Biochemist: The target is a nicotinamidase-related amidase from Gammaproteobacteria.

Target sequence: MLLSAKTSVVVAVDLQGRLVPAIYDGAAVLAQAQRLLRMAELLDVPRLSTVHRPEKLGPTDATVRALVTGEIEKVHFDACHAGLLDALPAGATQVVMFGCEAHVCLLQTALGVLMSGREVWVVAEACGSRHASDKAAAMARLRDAGARIISVEMAGFEWIHDSLDPRFRAFQALVKSV

Starting minibinder: VTWEIEARSDDAEALAQEDVNRRVQRLARRVQRRGSRSGGRRVYRFVIFYRDRDGDDRDLRVTLRRLD

Here is the predicted structure of the unmutated complex.
Amino acid sequence: MLLSAKTSVVVAVDLQGRLVPAIYDGAAVLAQAQRLLRMAELLDVPRLSTVHRPEKLGPTDATVRALVTGEIEKVHFDACHAGLLDALPAGATQVVMFGCEAHVCLLQTALGVLMSGREVWVVAEACGSRHASDKAAAMARLRDAGARIISVEMAGFEWIHDSLDPRFRAFQALVKSV
Amino acid sequence: VTWEIEARSDDAEALAQEDVNRRVQRLARRVQRRGSRSGGRRVYRFVIFYRDRDGDDRDLRVTLRRLD
């Protein structure tokens, strides 16, 4: 099974201004999240974010915010308790997820989405935790639970599908931007 | 099942913008349909990001409350 731009939705979890600086390799994590979101925008894939207690952890990163169309505010680690599943666009059966922390909000939300019967695709390069070992454990657990662990370029190339697409030159620029 | 919908923005014209209004209506319909299947009171807090007619980036904060 491959990703399709027509059935995908991107959910960027808690990429917040006071949280990202504490994330191991957080600048690289954020750069990959932004690259994926730019690919999703180019290819007309719907994009949402979540934010955990923004009064404490700050707002969603400004560049991420500019690349998403809406946001869910939450106090639960699992954003499914805050109405995430209800906010997904009609026909969104493939939920492409990334963000922080990989072993807390990302993990619990992704498991909740899997339990709803939707596909979960986790973009590992755009996930982060304060410690790399927590991220590694989260990725392994998500794979064992049936999530698909992917890279940014896997998602992008699957969405665009065809190198004759008129957006392919703009897509290639995003591939090369890191 | 009774839902209360509240929408707030610093842009007084937010809901007059048809694309924004349509997004709120779609969101509310999805929440009311899907969210009514679970029992109990709920509060969901969404933010819709949109560009107003002057080209400025804006937020519309949408709170959906299940009252029963």

Structural biologist: Every structure and outcome here is a computed prediction, untested by experiment.

Biochemist: Consider R30Q+F49R in the binder. Does it raise, lower, or preserve binding?

Structural biologist: It lowers predicted binding sharply. In the starting design, our baseline, R30 on helix 1 hydrogen-bonds to the target's D86 and L88 backbone, while F49 on strand 2 lies against target R65 and V68 through E71. The mutant cannot be placed reliably. A positive charge near R65 may be unwelcome, but the edits aren't separated.

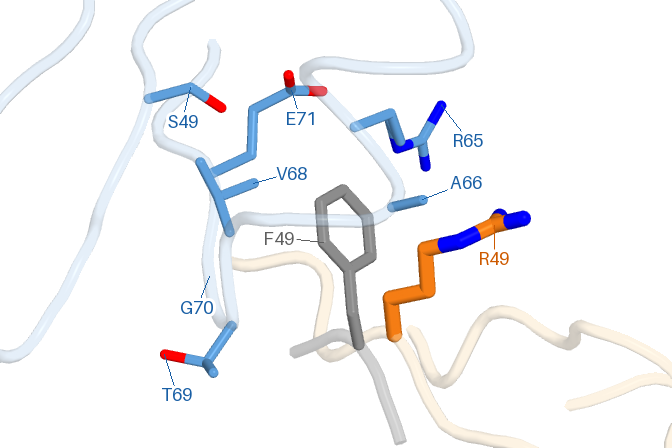
F49R near target R65 and V68 through E71, with the old side chain gray, the new one orange and target residues blue. The close-ups each come from a single predicted structure, whose polar contacts are dashed; the discussion ignores those that don't recur across predictions.

Biochemist: If the baseline acquires R23I+F46Y, which way would binding move?

Structural biologist: Far downward, the model says. On helix 1, isoleucine cannot replace R23's hydrogen bond to the target's T69 backbone. On strand 2, Y46 keeps phenylalanine's contacts with target I72 and A87 and adds a hydrogen bond to G83, evidently without compensating.

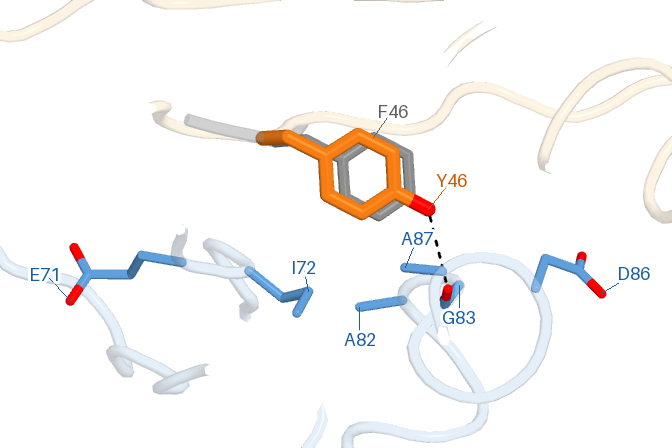
F46Y with target I72, G83 and A87.

Biochemist: Does R30N+F46I give better affinity than the baseline?

Structural biologist: Yes, better predicted affinity, so it becomes the baseline. The shorter N30 gives up target L88 but nestles against D86, still bonding to its backbone, and binder R34 gains a salt bridge to D86. I46 only grazes the surface phenylalanine covered. The gain may come from around D86, though neither edit is isolated.

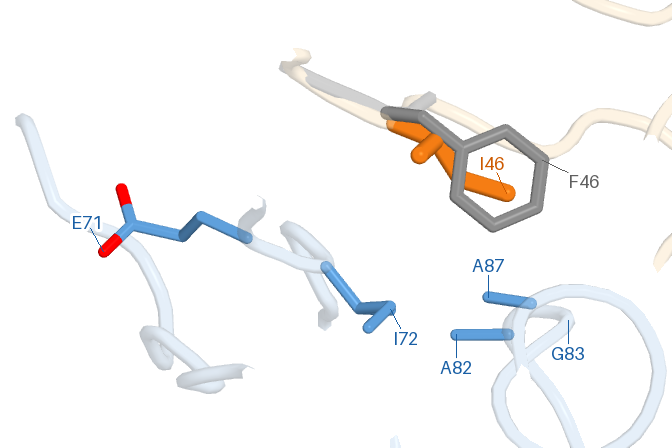
F46I with target E71, I72, G83 and A87.

Biochemist: Consider R26T+I46F. What happens to binding?

Structural biologist: It is predicted to fall. R26, on helix 1, brushes target L88 through A90, and threonine loses that touch. The restored F46 covers more of the target, including I72 and A87, but binder N30 lets go of D86. More contact at one position needn't improve the whole.

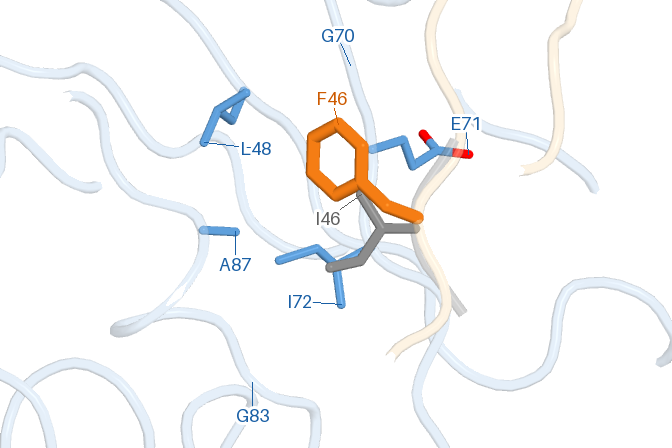
I46F with target L48, G70 through I72, and A87.

Biochemist: With N30R+R34V+F49A, where would binding go?

Structural biologist: Steeply downward, most likely, and no trustworthy pose emerges. The mutant changes the N30 side chain that sits against target D86, removes R34's salt bridge to it, and strips away the F49 ring. Any of these could be responsible.

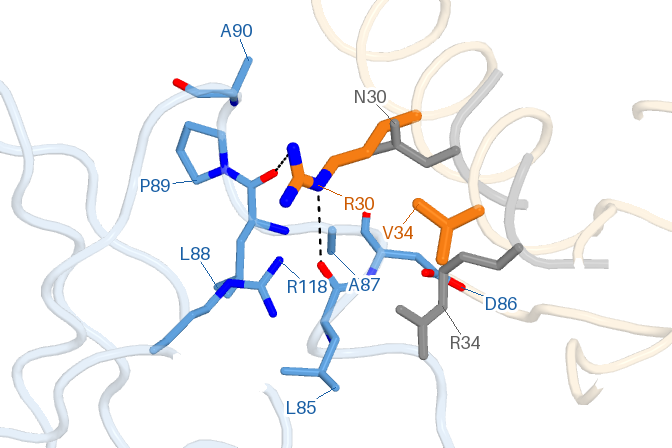
N30R+R34V with target L85 through A90, and R118.

Biochemist: Does R41E+V47T+I48L improve affinity?

Structural biologist: Yes, in the prediction, and all three edits enter the baseline. In the binder's loop, R41 merely rests against target H76. E41 lies along V75, H76 and A82, hydrogen-bonding to H76's side chain and the backbone of V75, H76 and H81. Binder G39 also bonds to H81. On strand 2, T47 keeps valine's backbone pairing with target E71, and residue 48 stays peripheral. The loop is the likeliest source of the gain, since a carboxylate suits hydrogen-bond donors.

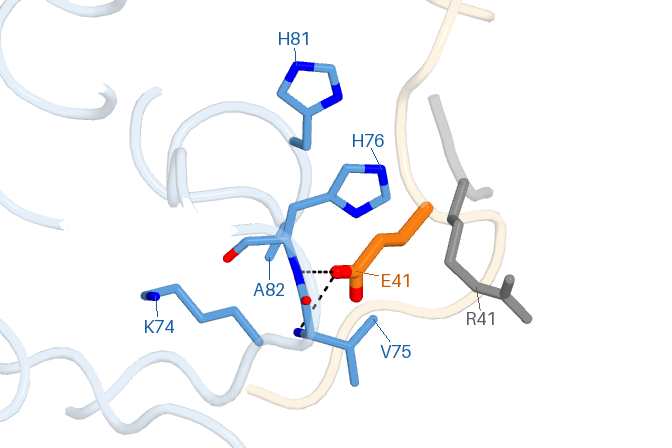
R41E with target K74 through H76, H81 and A82.

Biochemist: Consider Y44W+F49I. Is binding raised, lowered or preserved?

Structural biologist: Preserved, by the model's estimate, and the baseline stays. On strand 2, W44 keeps tyrosine's contacts with target A82 and G83 and also reaches H81 and D86. I49 retains most of phenylalanine's contacts and its backbone bond to target T69, so an aromatic ring there seems dispensable, at least alongside W44.

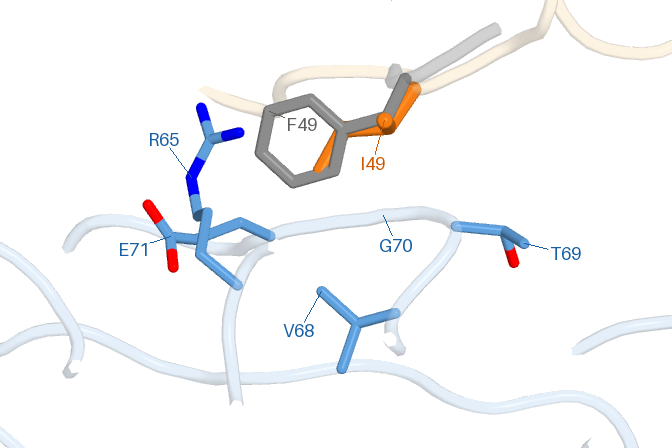
F49I with target R65 and V68 through E71.

Biochemist: Suppose the baseline acquires R23Q+L27M. Which way does binding move?

Structural biologist: Downward, most likely. Q23 is too distant to keep arginine's hydrogen bond to target T69, and M27 loses leucine's contact with D86. The binder shifts, and its R34 salt bridge breaks. These helix residues may help seat it.

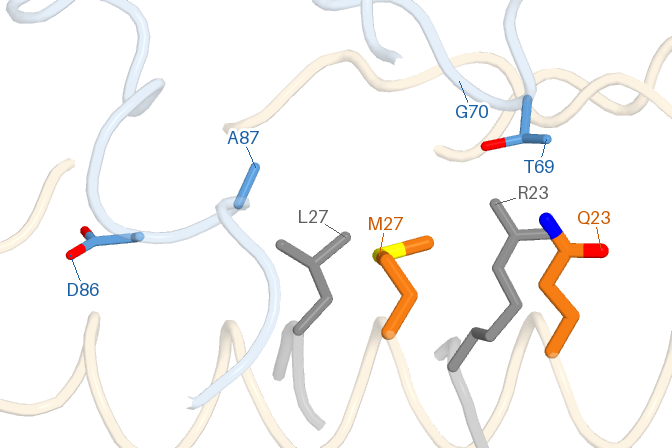
R23Q+L27M with target T69, G70, D86 and A87.

Biochemist: Does E41L+Y44Q give better affinity?

Structural biologist: No, much poorer predicted affinity. L41 touches target H81 and A82 but makes none of glutamate's hydrogen bonds, and binder G39 releases H81. Q44 bonds to target D86 but leaves A82, where tyrosine sits. Both the loop and the neighboring strand lose contacts.

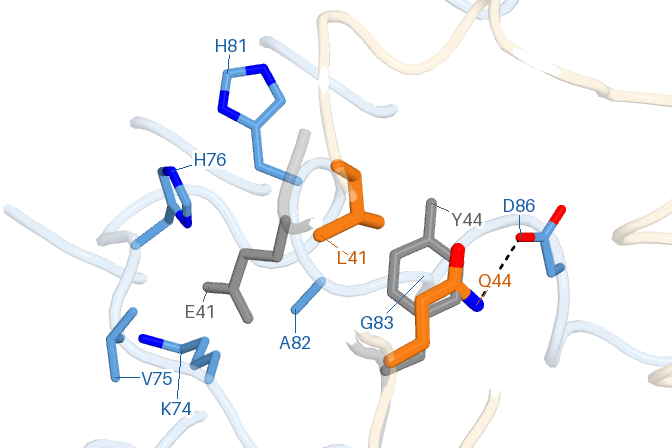
E41L+Y44Q with target V75, H76, H81 through G83, and D86.

Biochemist: Consider I46Q+F49S. What does it do to binding?

Structural biologist: It lowers computed binding greatly, leaving the pose uncertain. In the baseline, I46 leans on target I72 and F49 covers the patch around V68. Making both polar plausibly removes the nonpolar surface that supports strand pairing.

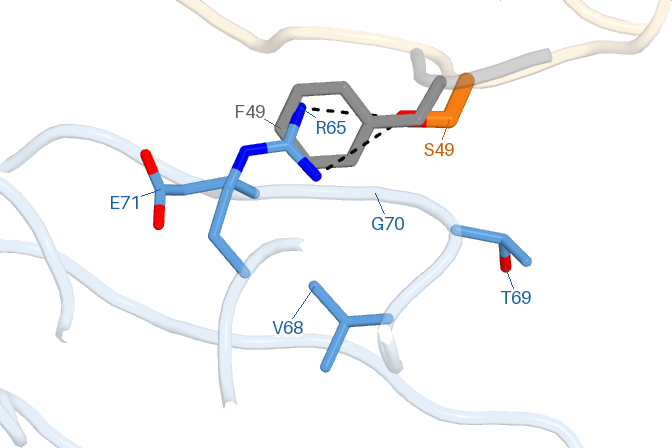
F49S with target R65 and V68 through E71.

Biochemist: If the present baseline acquires R26T+I46F, where would binding go?

Structural biologist: Probably nowhere, so the baseline stands. T26 loses arginine's hydrogen bond to target L88 and its contact with P89 and A90, while F46 extends beyond I72 to G83 and A87. Those changes may cancel. This pair did worse earlier, so its effect depends on the surrounding sequence.

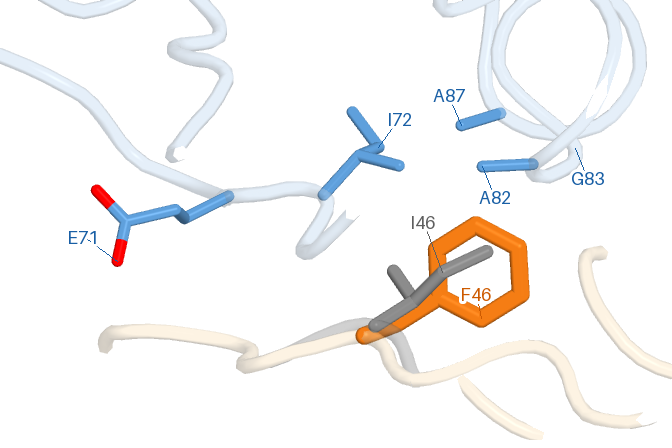
I46F with target I72, G83 and A87.

Biochemist: Does N30D+E41P improve affinity?

Structural biologist: No, predicted affinity is about equal, and neither edit is kept. D30 withdraws from target D86, as like charges might, and binder R34 trades its salt bridge for backbone bonds. P41 loses glutamate's hydrogen bonds but sits against target H81 through G83. So those bonds aren't indispensable; perhaps proline's rigidity compensates.

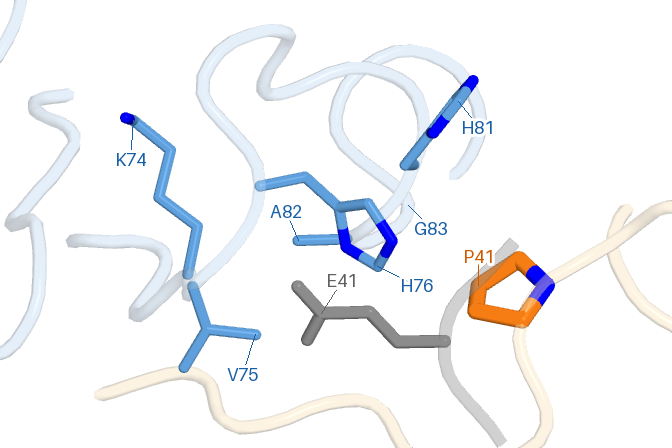
E41P with target V75, H76 and H81 through G83.

Biochemist: Consider G39S+E41L. Does binding rise, fall or hold?

Structural biologist: It falls a long way in the model. G39's backbone bonds to target H76 and H81 vanish with serine, and L41 touches only H81. Glycine may permit a turn that serine resists. Both mutants containing L41 fare badly, though each carries another edit.

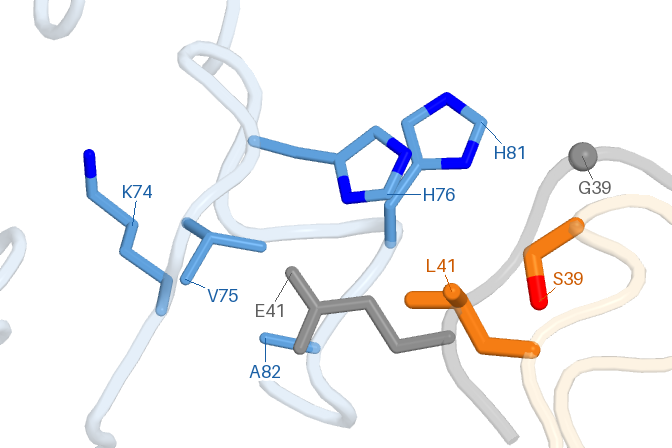
G39S+E41L with target K74 through H76, H81 and A82.

Biochemist: With R34H+D57R, which direction would binding take?

Structural biologist: Upward, most likely, and this becomes the baseline. On strand 3, D57 has no lasting contact, whereas R57 rests on target A66 and hydrogen-bonds to the backbone of R65, A66 and V68. Arginine suits the carbonyls exposed at a helix end. H34 gives up the D86 salt bridge but also removes a positive charge near target R118, so either edit could help. Binder D59's salt bridge to R65 is lost too.

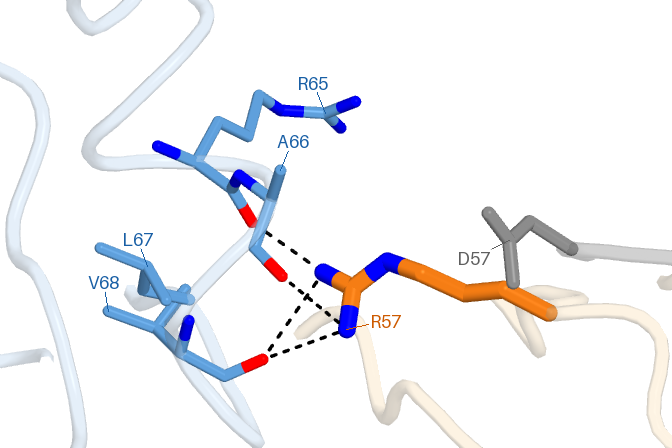
D57R with target R65 through V68.

Biochemist: Does R26W+G35P+R57E give better affinity?

Structural biologist: No, the prediction is poorer. W26 keeps arginine's hydrogen bond to target L88 and adds contact with P89, while P35 loses the loop glycine's faint touch on D86. E57 abandons all of R57's contacts. That seems the likeliest cost, because glutamate cannot donate hydrogen bonds to carbonyls.

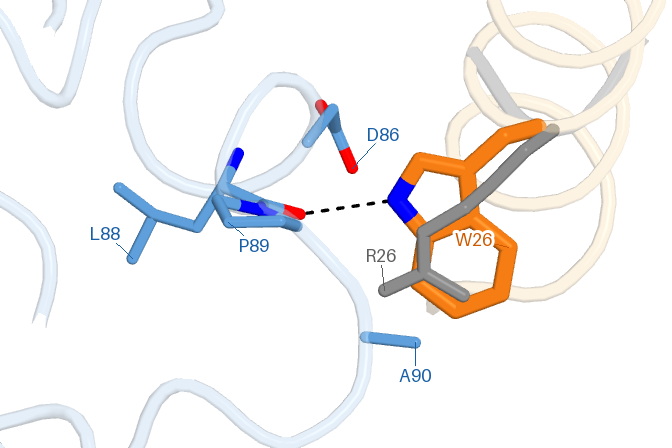
R26W with target D86 and L88 through A90.

Biochemist: Consider L48K+F49L. How does binding respond?

Structural biologist: Predicted binding drops heavily, with no dependable pose. L48 only skims target T69 and G70, and F49 covers R65 and V68 through G70. Since isoleucine was tolerated at 49, these contacts don't explain the result. Leucine's shape may fit poorly, or lysine may disturb the strand.

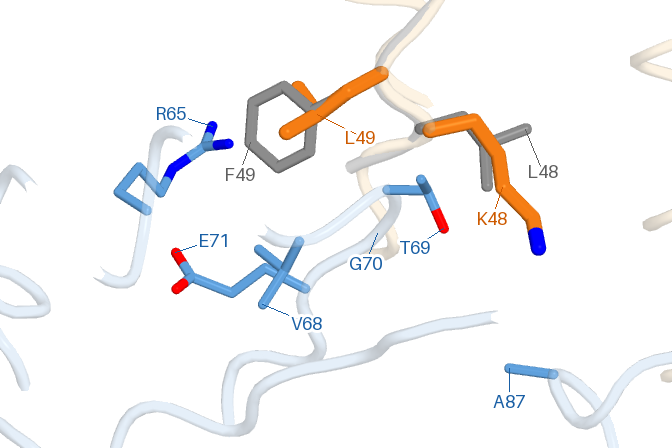
L48K+F49L with target R65, V68 through E71, and A87.

Biochemist: If the baseline acquires Y44P+R57I, which way would binding move?

Structural biologist: Far downward, the model suggests. P44 keeps target A82 but loses G83, and I57 makes none of arginine's contacts. Binder G39 also releases H76 and H81, perhaps because proline distorts the strand beside the loop.

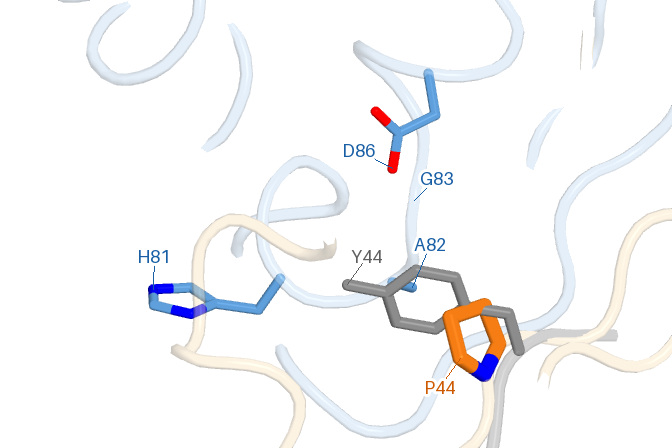
Y44P with target H81 through G83, and D86.

Biochemist: Which design comes out best overall?

Structural biologist: The one carrying R30N+R34H+R41E+F46I+V47T+I48L+D57R. It is predicted to bind far better than the start, with a confidently modelled interface.

Final sequence: VTWEIEARSDDAEALAQEDVNRRVQRLARNVQRHGSRSGGERVYRITLFYRDRDGDRRDLRVTLRRLD

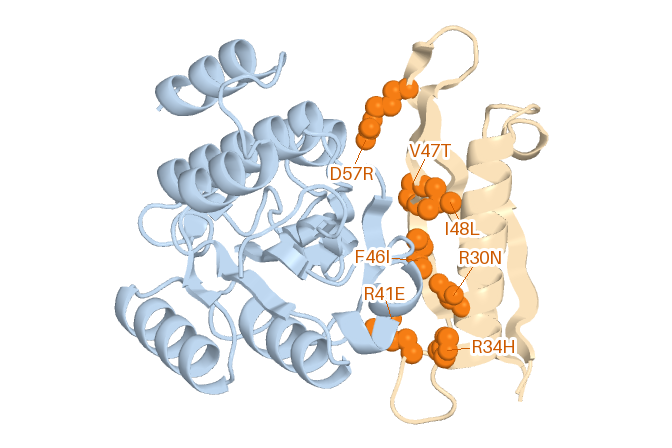
The final complex, with the target pale blue, the binder pale orange and side chains that differ from the start as orange spheres.

Biochemist: So what does this target want from a binder?

Structural biologist: The predictions favor a strand that pairs through binder residues 45, 47 and 49 with target E73, E71 and T69. It is supported by an aromatic at 44, isoleucine or phenylalanine at 46, and phenylalanine or possibly isoleucine at 49. On the helix, they favor R23 reaching the target's T69 backbone, with L27, N30 and V31 around D86. In the loop, they favor G39 and E41 against target H76 and H81, though proline at 41 is tolerated. At 57, they favor arginine, donating hydrogen bonds to the target's helix end.

They disfavor mutants with small or charged residues at 49, leucine at 41, glutamine or proline at 44, or replacements for R23 or R57, as well as the L48K+F49L pair. Because every mutant combines edits, each single-position preference remains an inference.